# Minibinder mutants against a Clostridiaceae DUF960 protein

The target is a DUF960 domain-containing protein from Clostridiaceae.

Target sequence: MFKKNNRYVTRGVNEEIDIRLQLIIWSMIDKLNDEGNVELDYLQVFKLRKEDNKIVINQSQEVPKYSRTYEIELEDIEIDNEIKVYVIDNGVEGSTMLFPWEY

Starting minibinder: MPRALRILKKLAKKLSGKDVEVEADVFTNGDRLLAQYMANLIDKDGNELIIVAIEDLNTGEVFLFVFDDDPKPKGYHLKKGEPDEFIYQ

Here is the predicted structure of the unmutated complex.
Amino acid sequence: MFKKNNRYVTRGVNEEIDIRLQLIIWSMIDKLNDEGNVELDYLQVFKLRKEDNKIVINQSQEVPKYSRTYEIELEDIEIDNEIKVYVIDNGVEGSTMLFPWEY
Amino acid sequence: MPRALRILKKLAKKLSGKDVEVEADVFTNGDRLLAQYMANLIDKDGNELIIVAIEDLNTGEVFLFVFDDDPKPKGYHLKKGEPDEFIYQ
């Protein structure tokens, strides 16, 4: 699932989410996949928020239920509230990063 | 040797004392064409780490992420031509 080839982002995500965060999201999926301890759900849910000088990124999935949070210091990123981003695996057609309202 | 790959290998050698196997791939993300390099390693303290280095093939930018069991991964962003010495501190 979530093969490195055929990765797409919507125009909305590309315009609104800093590239560093987009790449971290892909990397968090790759890390979870490589660890091999949890079967990846086709839908990965990411919640992004800023606390002080850190971006807090929560990754979760429903089946099997799993959640993980990372904190990373990134300069020049502002998040007013919590932002939710999906990554959906469509098999051979690839994977797409999108906002929930673009689903 | 591509810039992101050289940086990844140098950091991996510093952290583990060993040369590492690197997985390489190419993908698109928006308008960017990206080369991704990924390595799993065990550092000198016995911690498992994953290093991800991504190079934008058009701009020469490098994005570097170091994930460990600690929930505070490290991230670096290097513009084309920017020195990388601070990464190895």

All structures and binding effects here are computed predictions, not measurements.

## 1. N29S/I50T/P71G

Binder N29 hydrogen-bonds to target Q22 and W26, binder I50 rests against target K31, and binder P71 pairs its backbone with target E71. What is the likely effect of N29S/I50T/P71G?

Prediction: Likely a large gain in binding. All three mutations carry forward.

S29 keeps the bond to target W26, T50 still meets target K31, and G71 has no stable contact. Binder Q36 adds a hydrogen bond to target K4. These modest changes do not explain the gain, and no single mutation can take credit.

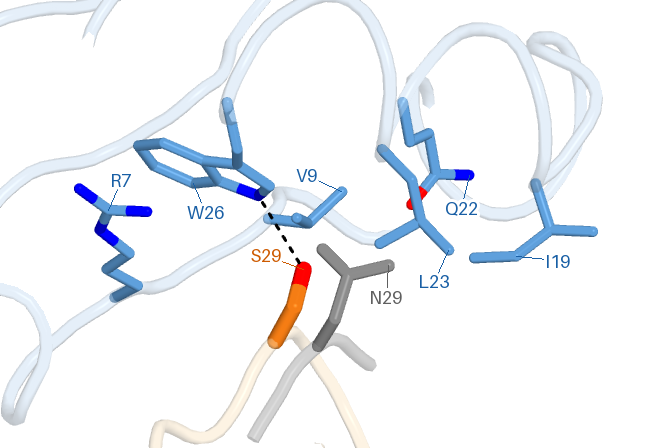
N29S near target Q22 and W26, with the old side chain gray, the new one orange and target residues blue. Each close-up shows one of several predicted models, with close polar atoms joined by dashes; only those that persist from model to model count as bonds in the text.

## 2. R32L/L34M/F65L

Binder R32 lies against target I19, binder L34 grazes target L23, and binder F65 covers target L23 and I24. Does R32L/L34M/F65L help or harm binding?

Prediction: It harms binding greatly.

The mutant cannot be placed reliably on the target. A smaller side chain at binder position 65 may cover the hydrophobic helix face poorly, but the other mutations could also contribute.

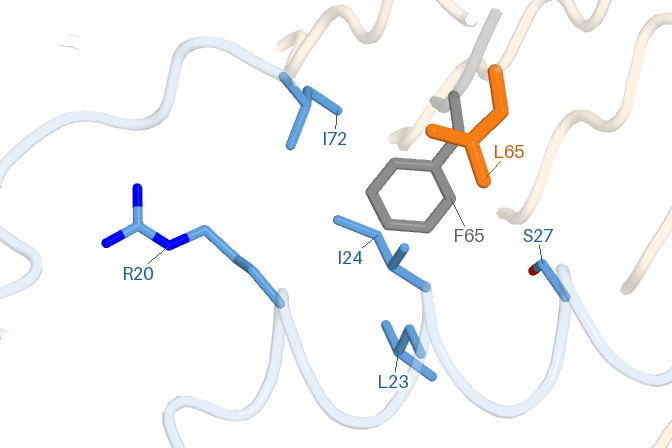
F65L beside target L23 and I24.

## 3. E23Q

Binder E23, on the first strand, sits near another negative charge, target D34. Is E23Q an improvement or a regression over the best design so far?

Prediction: Neither; it performs on par, so E23 stays.

Q23 replaces the repulsion with a hydrogen bond to target D34. Perhaps water screens this site enough that neither interaction matters much.

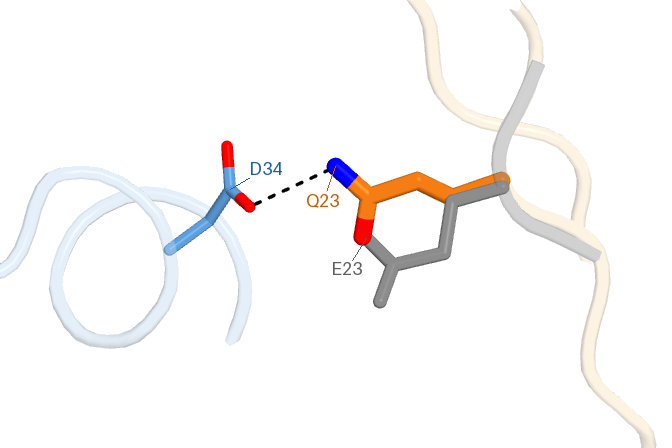
E23Q beside target D34.

## 4. N40H/F63H/F67R

Binder N40 hydrogen-bonds to target D34. On the binder's fourth strand, F63 contacts target I19, R20 and L23, while F67 nestles among target S27, M28, K31 and Y70. Does N40H/F63H/F67R compromise recognition of the target?

Prediction: Yes, recognition is severely compromised.

No trustworthy bound arrangement emerges. Replacing both phenylalanines with polar residues probably weakens the hydrophobic center, and R67 could repel target K31.

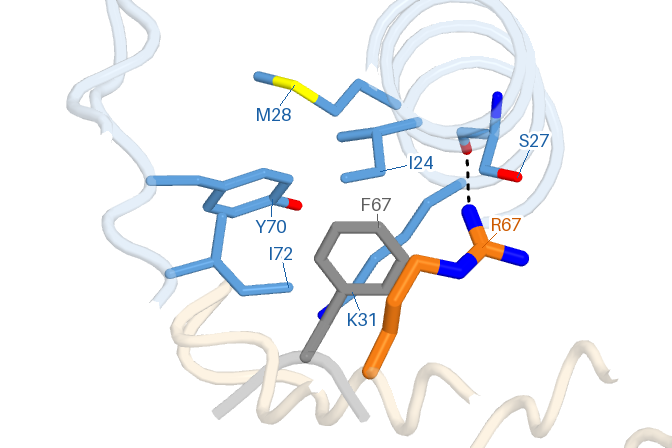
F67R among target S27, M28, K31 and Y70.

## 5. D25P/T28Y/P73L

Binder D25 touches target K4, binder T28 brushes target K4 and R7, and binder P73 rests on target Y70 and I72. How does binding shift, if at all, with D25P/T28Y/P73L?

Prediction: It doesn't shift appreciably, and the mutant is set aside.

P25 still meets target K4, and Y28 grazes target R7. L73 adds contact with target I24 and a backbone bond to target E71. Any benefit may be offset by the other mutations, since proline generally fits strands poorly.

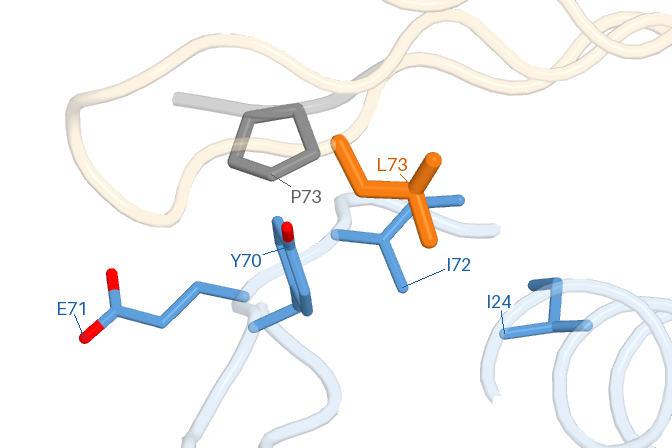
P73L with target I24, Y70, E71 and I72.

## 6. Q36K

Binder Q36, on the second strand, hydrogen-bonds to target K4 and D30. What is the likely effect of Q36K?

Prediction: Likely a large loss in binding.

K36 forms a salt bridge with target D30 but sits near the positive target K4. Binder M38 and N40 lose target D34, and binder F67 loses target M28. Repulsion and disturbed neighbors plausibly outweigh the new bridge.

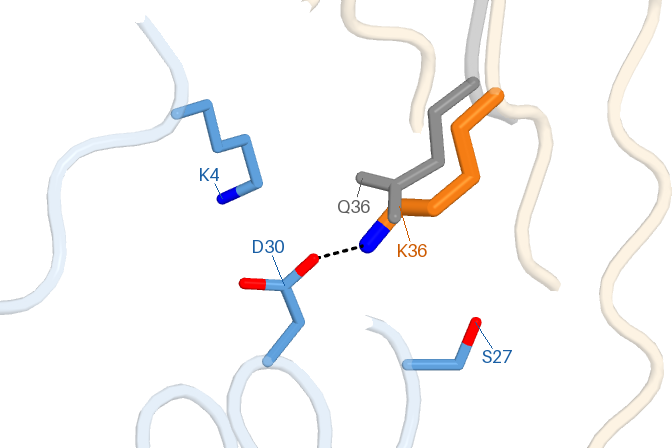
Q36K near target K4 and D30.

## 7. T28W/F63Y/H77E

Binder T28 lightly touches target K4 and R7, binder F63 covers target I19, R20 and L23, and binder H77 leans on target R20. Does T28W/F63Y/H77E help or harm binding?

Prediction: It does substantial harm.

W28 bonds to the backbone of target R7, Y63 keeps the same neighbors, and E77 forms a salt bridge with target R20. However, binder M38 loses target D34 and binder P73 loses target I72. Burying the tyrosine hydroxyl may be costly, though its effect is not isolated.

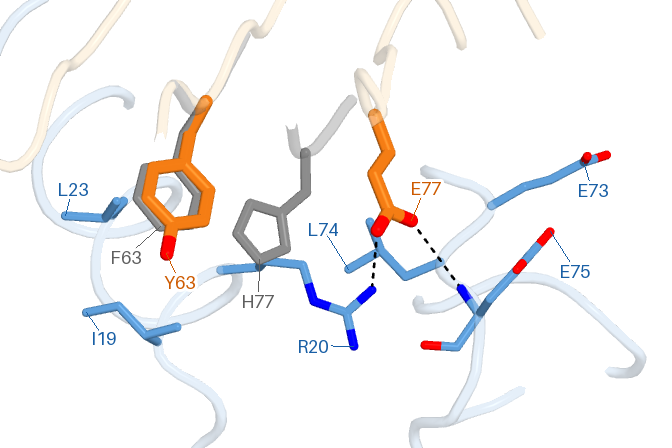
F63Y and H77E around target I19, R20, L23 and L74.

## 8. F65R/D69P/K72R

Binder F65 sits on target L23 and I24, binder loop residue D69 forms a salt bridge with target K31, and binder K72 lies near target K54. Is F65R/D69P/K72R an improvement or a regression?

Prediction: A large regression in binding.

The modelled complex is too uncertain to read contacts from. Arginine at binder position 65 would bring charge onto a hydrophobic patch, and P69 cannot keep the salt bridge; either could hurt.

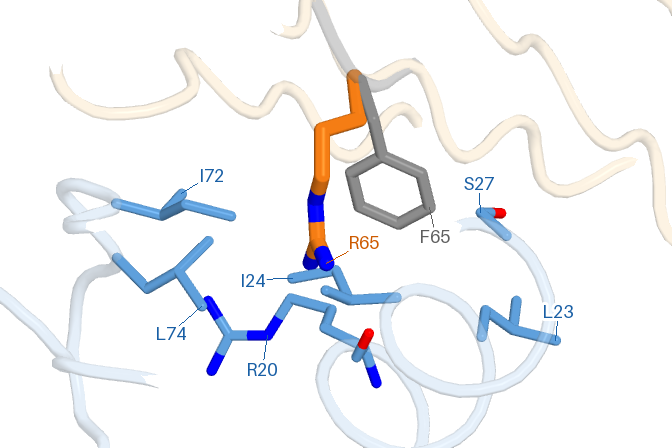
F65R near target L23 and I24, with the mutant laid onto the earlier design's pose.

## 9. K72T

Binder K72, on the fifth strand, is close to the similarly charged target K54. Does K72T compromise recognition?

Prediction: No, recognition is essentially unaffected, and K72 stays.

T72 removes the repulsion and touches target E73, while binder Q36 loses its bond to target K4. These changes may be minor or may cancel.

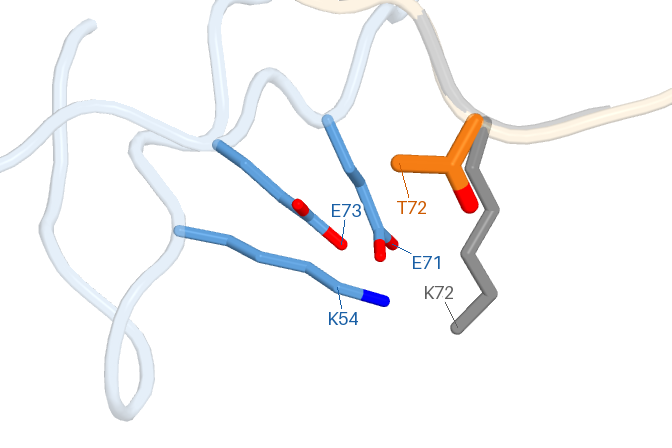
K72T with target K54, E71 and E73.

## 10. M38N/K74M/H77D

Binder M38 rests against target D34, binder K74 skims target I72 and E73, and binder H77 contacts target R20. How does binding shift, if at all, with M38N/K74M/H77D?

Prediction: It shifts sharply downward.

N38 has no lasting contact, M74 grazes target I72, and D77 forms a salt bridge with target R20. The binder moves, and its D25 and Q36 lose interactions with target K4. Losing methionine's reach is one possible cause.

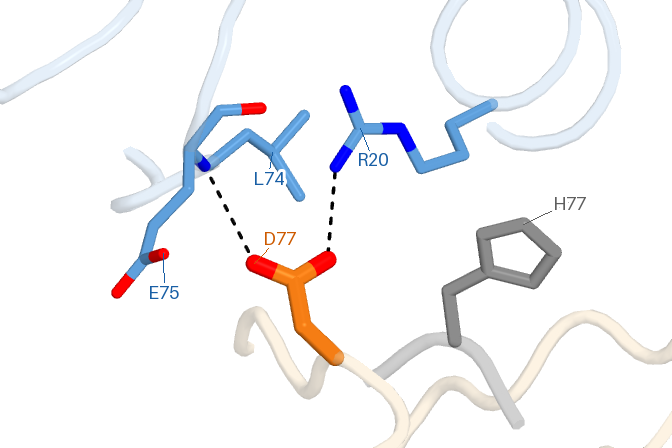
H77D near target R20, L74 and E75.

## 11. P73V

Binder P73, on the fifth strand, lies against target strand residues Y70 and I72. What is the likely effect of P73V?

Prediction: Likely a gain in binding. P73V joins the best design so far.

V73 keeps those contacts and adds backbone hydrogen bonds with target E71 and E73. Valine favors strands and has the backbone NH that proline lacks, which probably improves strand pairing. Elsewhere, binder T28 gains backbone bonds with target N5 and R7.

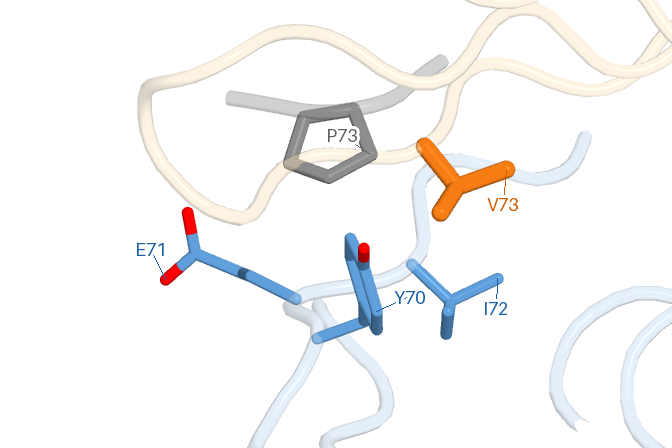
P73V against target Y70, E71 and I72.

## 12. F27H/S29Y/K74L

Binder F27 contacts target K4, N5 and R7, binder S29 hydrogen-bonds to target W26, and binder K74 rests on target E73. Does F27H/S29Y/K74L help or harm binding?

Prediction: Neither, really, so it is not kept.

Y29 spreads over target R7, V9 and W26 and bonds to target Q22 and W26. But H27 retains only target K4, L74 merely brushes target I72, and binder T28 loses its backbone pairing. The gains and losses may balance.

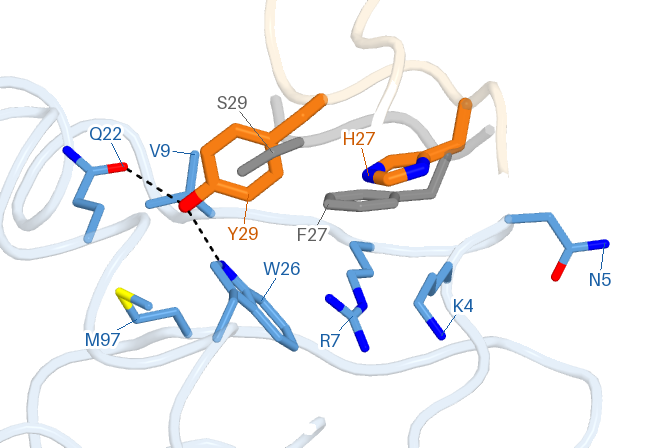
S29Y and F27H with target K4, R7, V9, Q22 and W26.

## 13. L34E/M38R/F63I

Binder L34 grazes target L23, binder M38 meets target D34, and binder F63 covers target I19, R20 and L23. Is L34E/M38R/F63I an improvement or a regression over the best design so far?

Prediction: A large regression in binding.

E34 puts a charge near target L23, and I63 no longer reaches target I19. R38 pairs with target D34 but approaches the positive target K4. Binder T28 also loses its backbone pairing. Reduced hydrophobic cover and misplaced charges are both plausible causes.

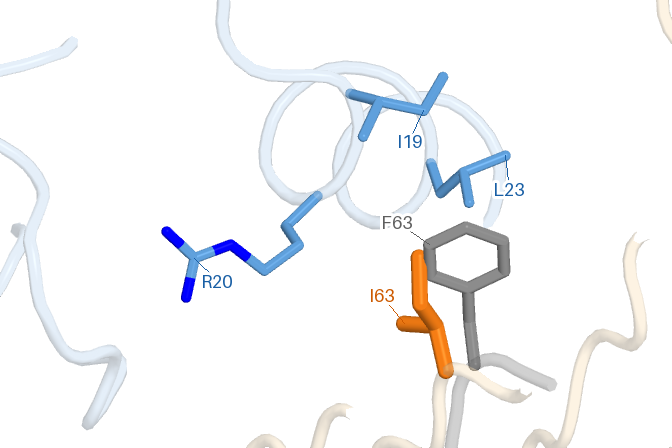
F63I beside target I19, R20 and L23.

## 14. I42V/G75A/E85P

Binder I42 and E85 have no persistent target contact, while binder G75 pairs its backbone with target E73. Does I42V/G75A/E85P compromise recognition?

Prediction: No, recognition is about the same. None of these mutations is kept.

V42 and P85 stay out of the interface, and A75 lightly touches target I24, I72 and L74. Backbone bonding to target E73 disappears, suggesting that this end of the pairing has some slack.

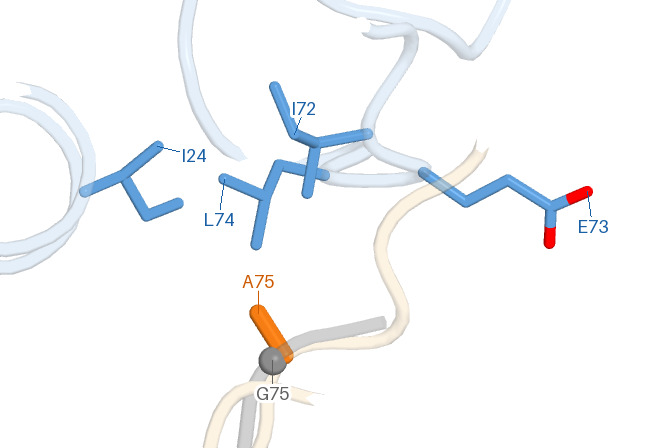
G75A near target I24, I72, E73 and L74.

## 15. T28P/Q36E/G75A

Binder T28 hydrogen-bonds with target N5, N6 and R7, binder Q36 with target D30, and binder G75 with target E73. How does binding shift, if at all, with T28P/Q36E/G75A?

Prediction: It holds about level, and the best design so far stands.

P28 keeps only backbone bonding with target R7, and A75 skims target I24 and I72. E36 forms a salt bridge with target K4 while sitting near the negative target D30. The site may tolerate an acid better than lysine, though the accompanying mutations blur that comparison.

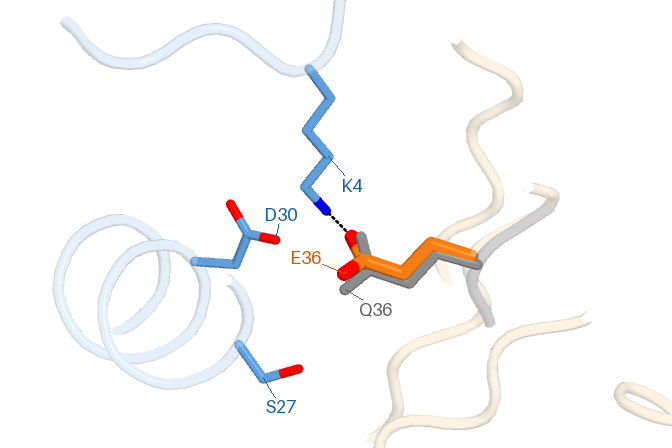
Q36E near target K4, S27 and D30.

## 16. T28E/S29Y/H77D

Binder T28 pairs with the backbone of target N5 and R7, binder S29 bonds to target W26, and binder H77 touches target R20. What is the likely effect of T28E/S29Y/H77D?

Prediction: Likely no real change in binding, so nothing carries forward.

Y29 covers target R7, V9, I19 and W26, perhaps compensating for the pairing lost at E28. D77 still touches target R20. Its tolerance here suggests that H77D alone does not explain mutant 10.

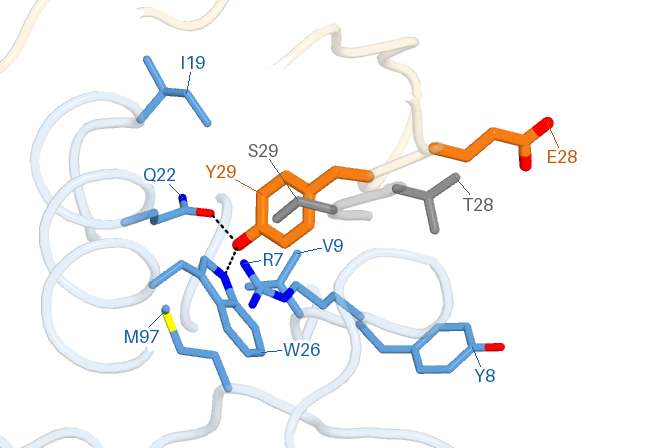
S29Y and T28E with target R7, V9, I19 and W26.

## 17. F67D

Binder F67 sits between target helix residues S27, M28 and K31 and target strand residue Y70. Does F67D help or harm binding?

Prediction: It harms binding severely.

D67 forms a salt bridge with target K31 but gives up the ring's packing, and binder F27 loses target N5 and R7. A small charged group apparently cannot replace the large nonpolar surface.

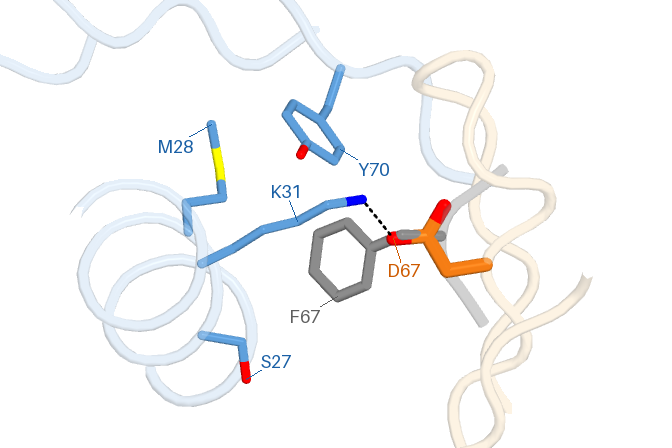
F67D among target S27, M28, K31 and Y70.

## What this target wants

The best design overall carries N29S/I50T/P71G/P73V. It is predicted to bind far better than the start, with a confidently modelled interface.

Final sequence: MPRALRILKKLAKKLSGKDVEVEADVFTSGDRLLAQYMANLIDKDGNELTIVAIEDLNTGEVFLFVFDDDGKVKGYHLKKGEPDEFIYQ

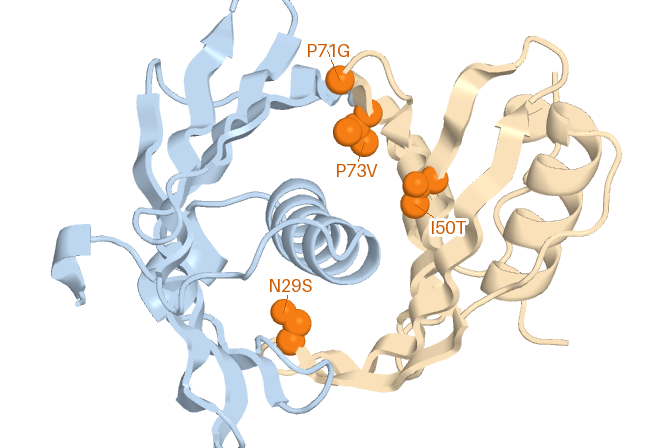
The final complex, with the target pale blue, the binder pale orange and side chains that differ from the start as orange spheres.

The predictions favor phenylalanines at binder positions 63, 65 and 67, covering the target helix from I19 to K31. Every mutant that alters one fares far worse, although only F67 is changed alone.

They also favor backbone pairing on both sides of this center. Binder V73 pairs with target E71 and E73, while binder T28 pairs with target N5 and R7, though position 28 tolerates several substitutions. Binder S29, T50 and G71 are supported only as a group.

Near target K4, D30 and D34, the favored design keeps the binder's neutral Q36, M38 and N40. The predictions argue against positive charge at binder position 36, and possibly 38, and against trading hydrophobic packing for a salt bridge.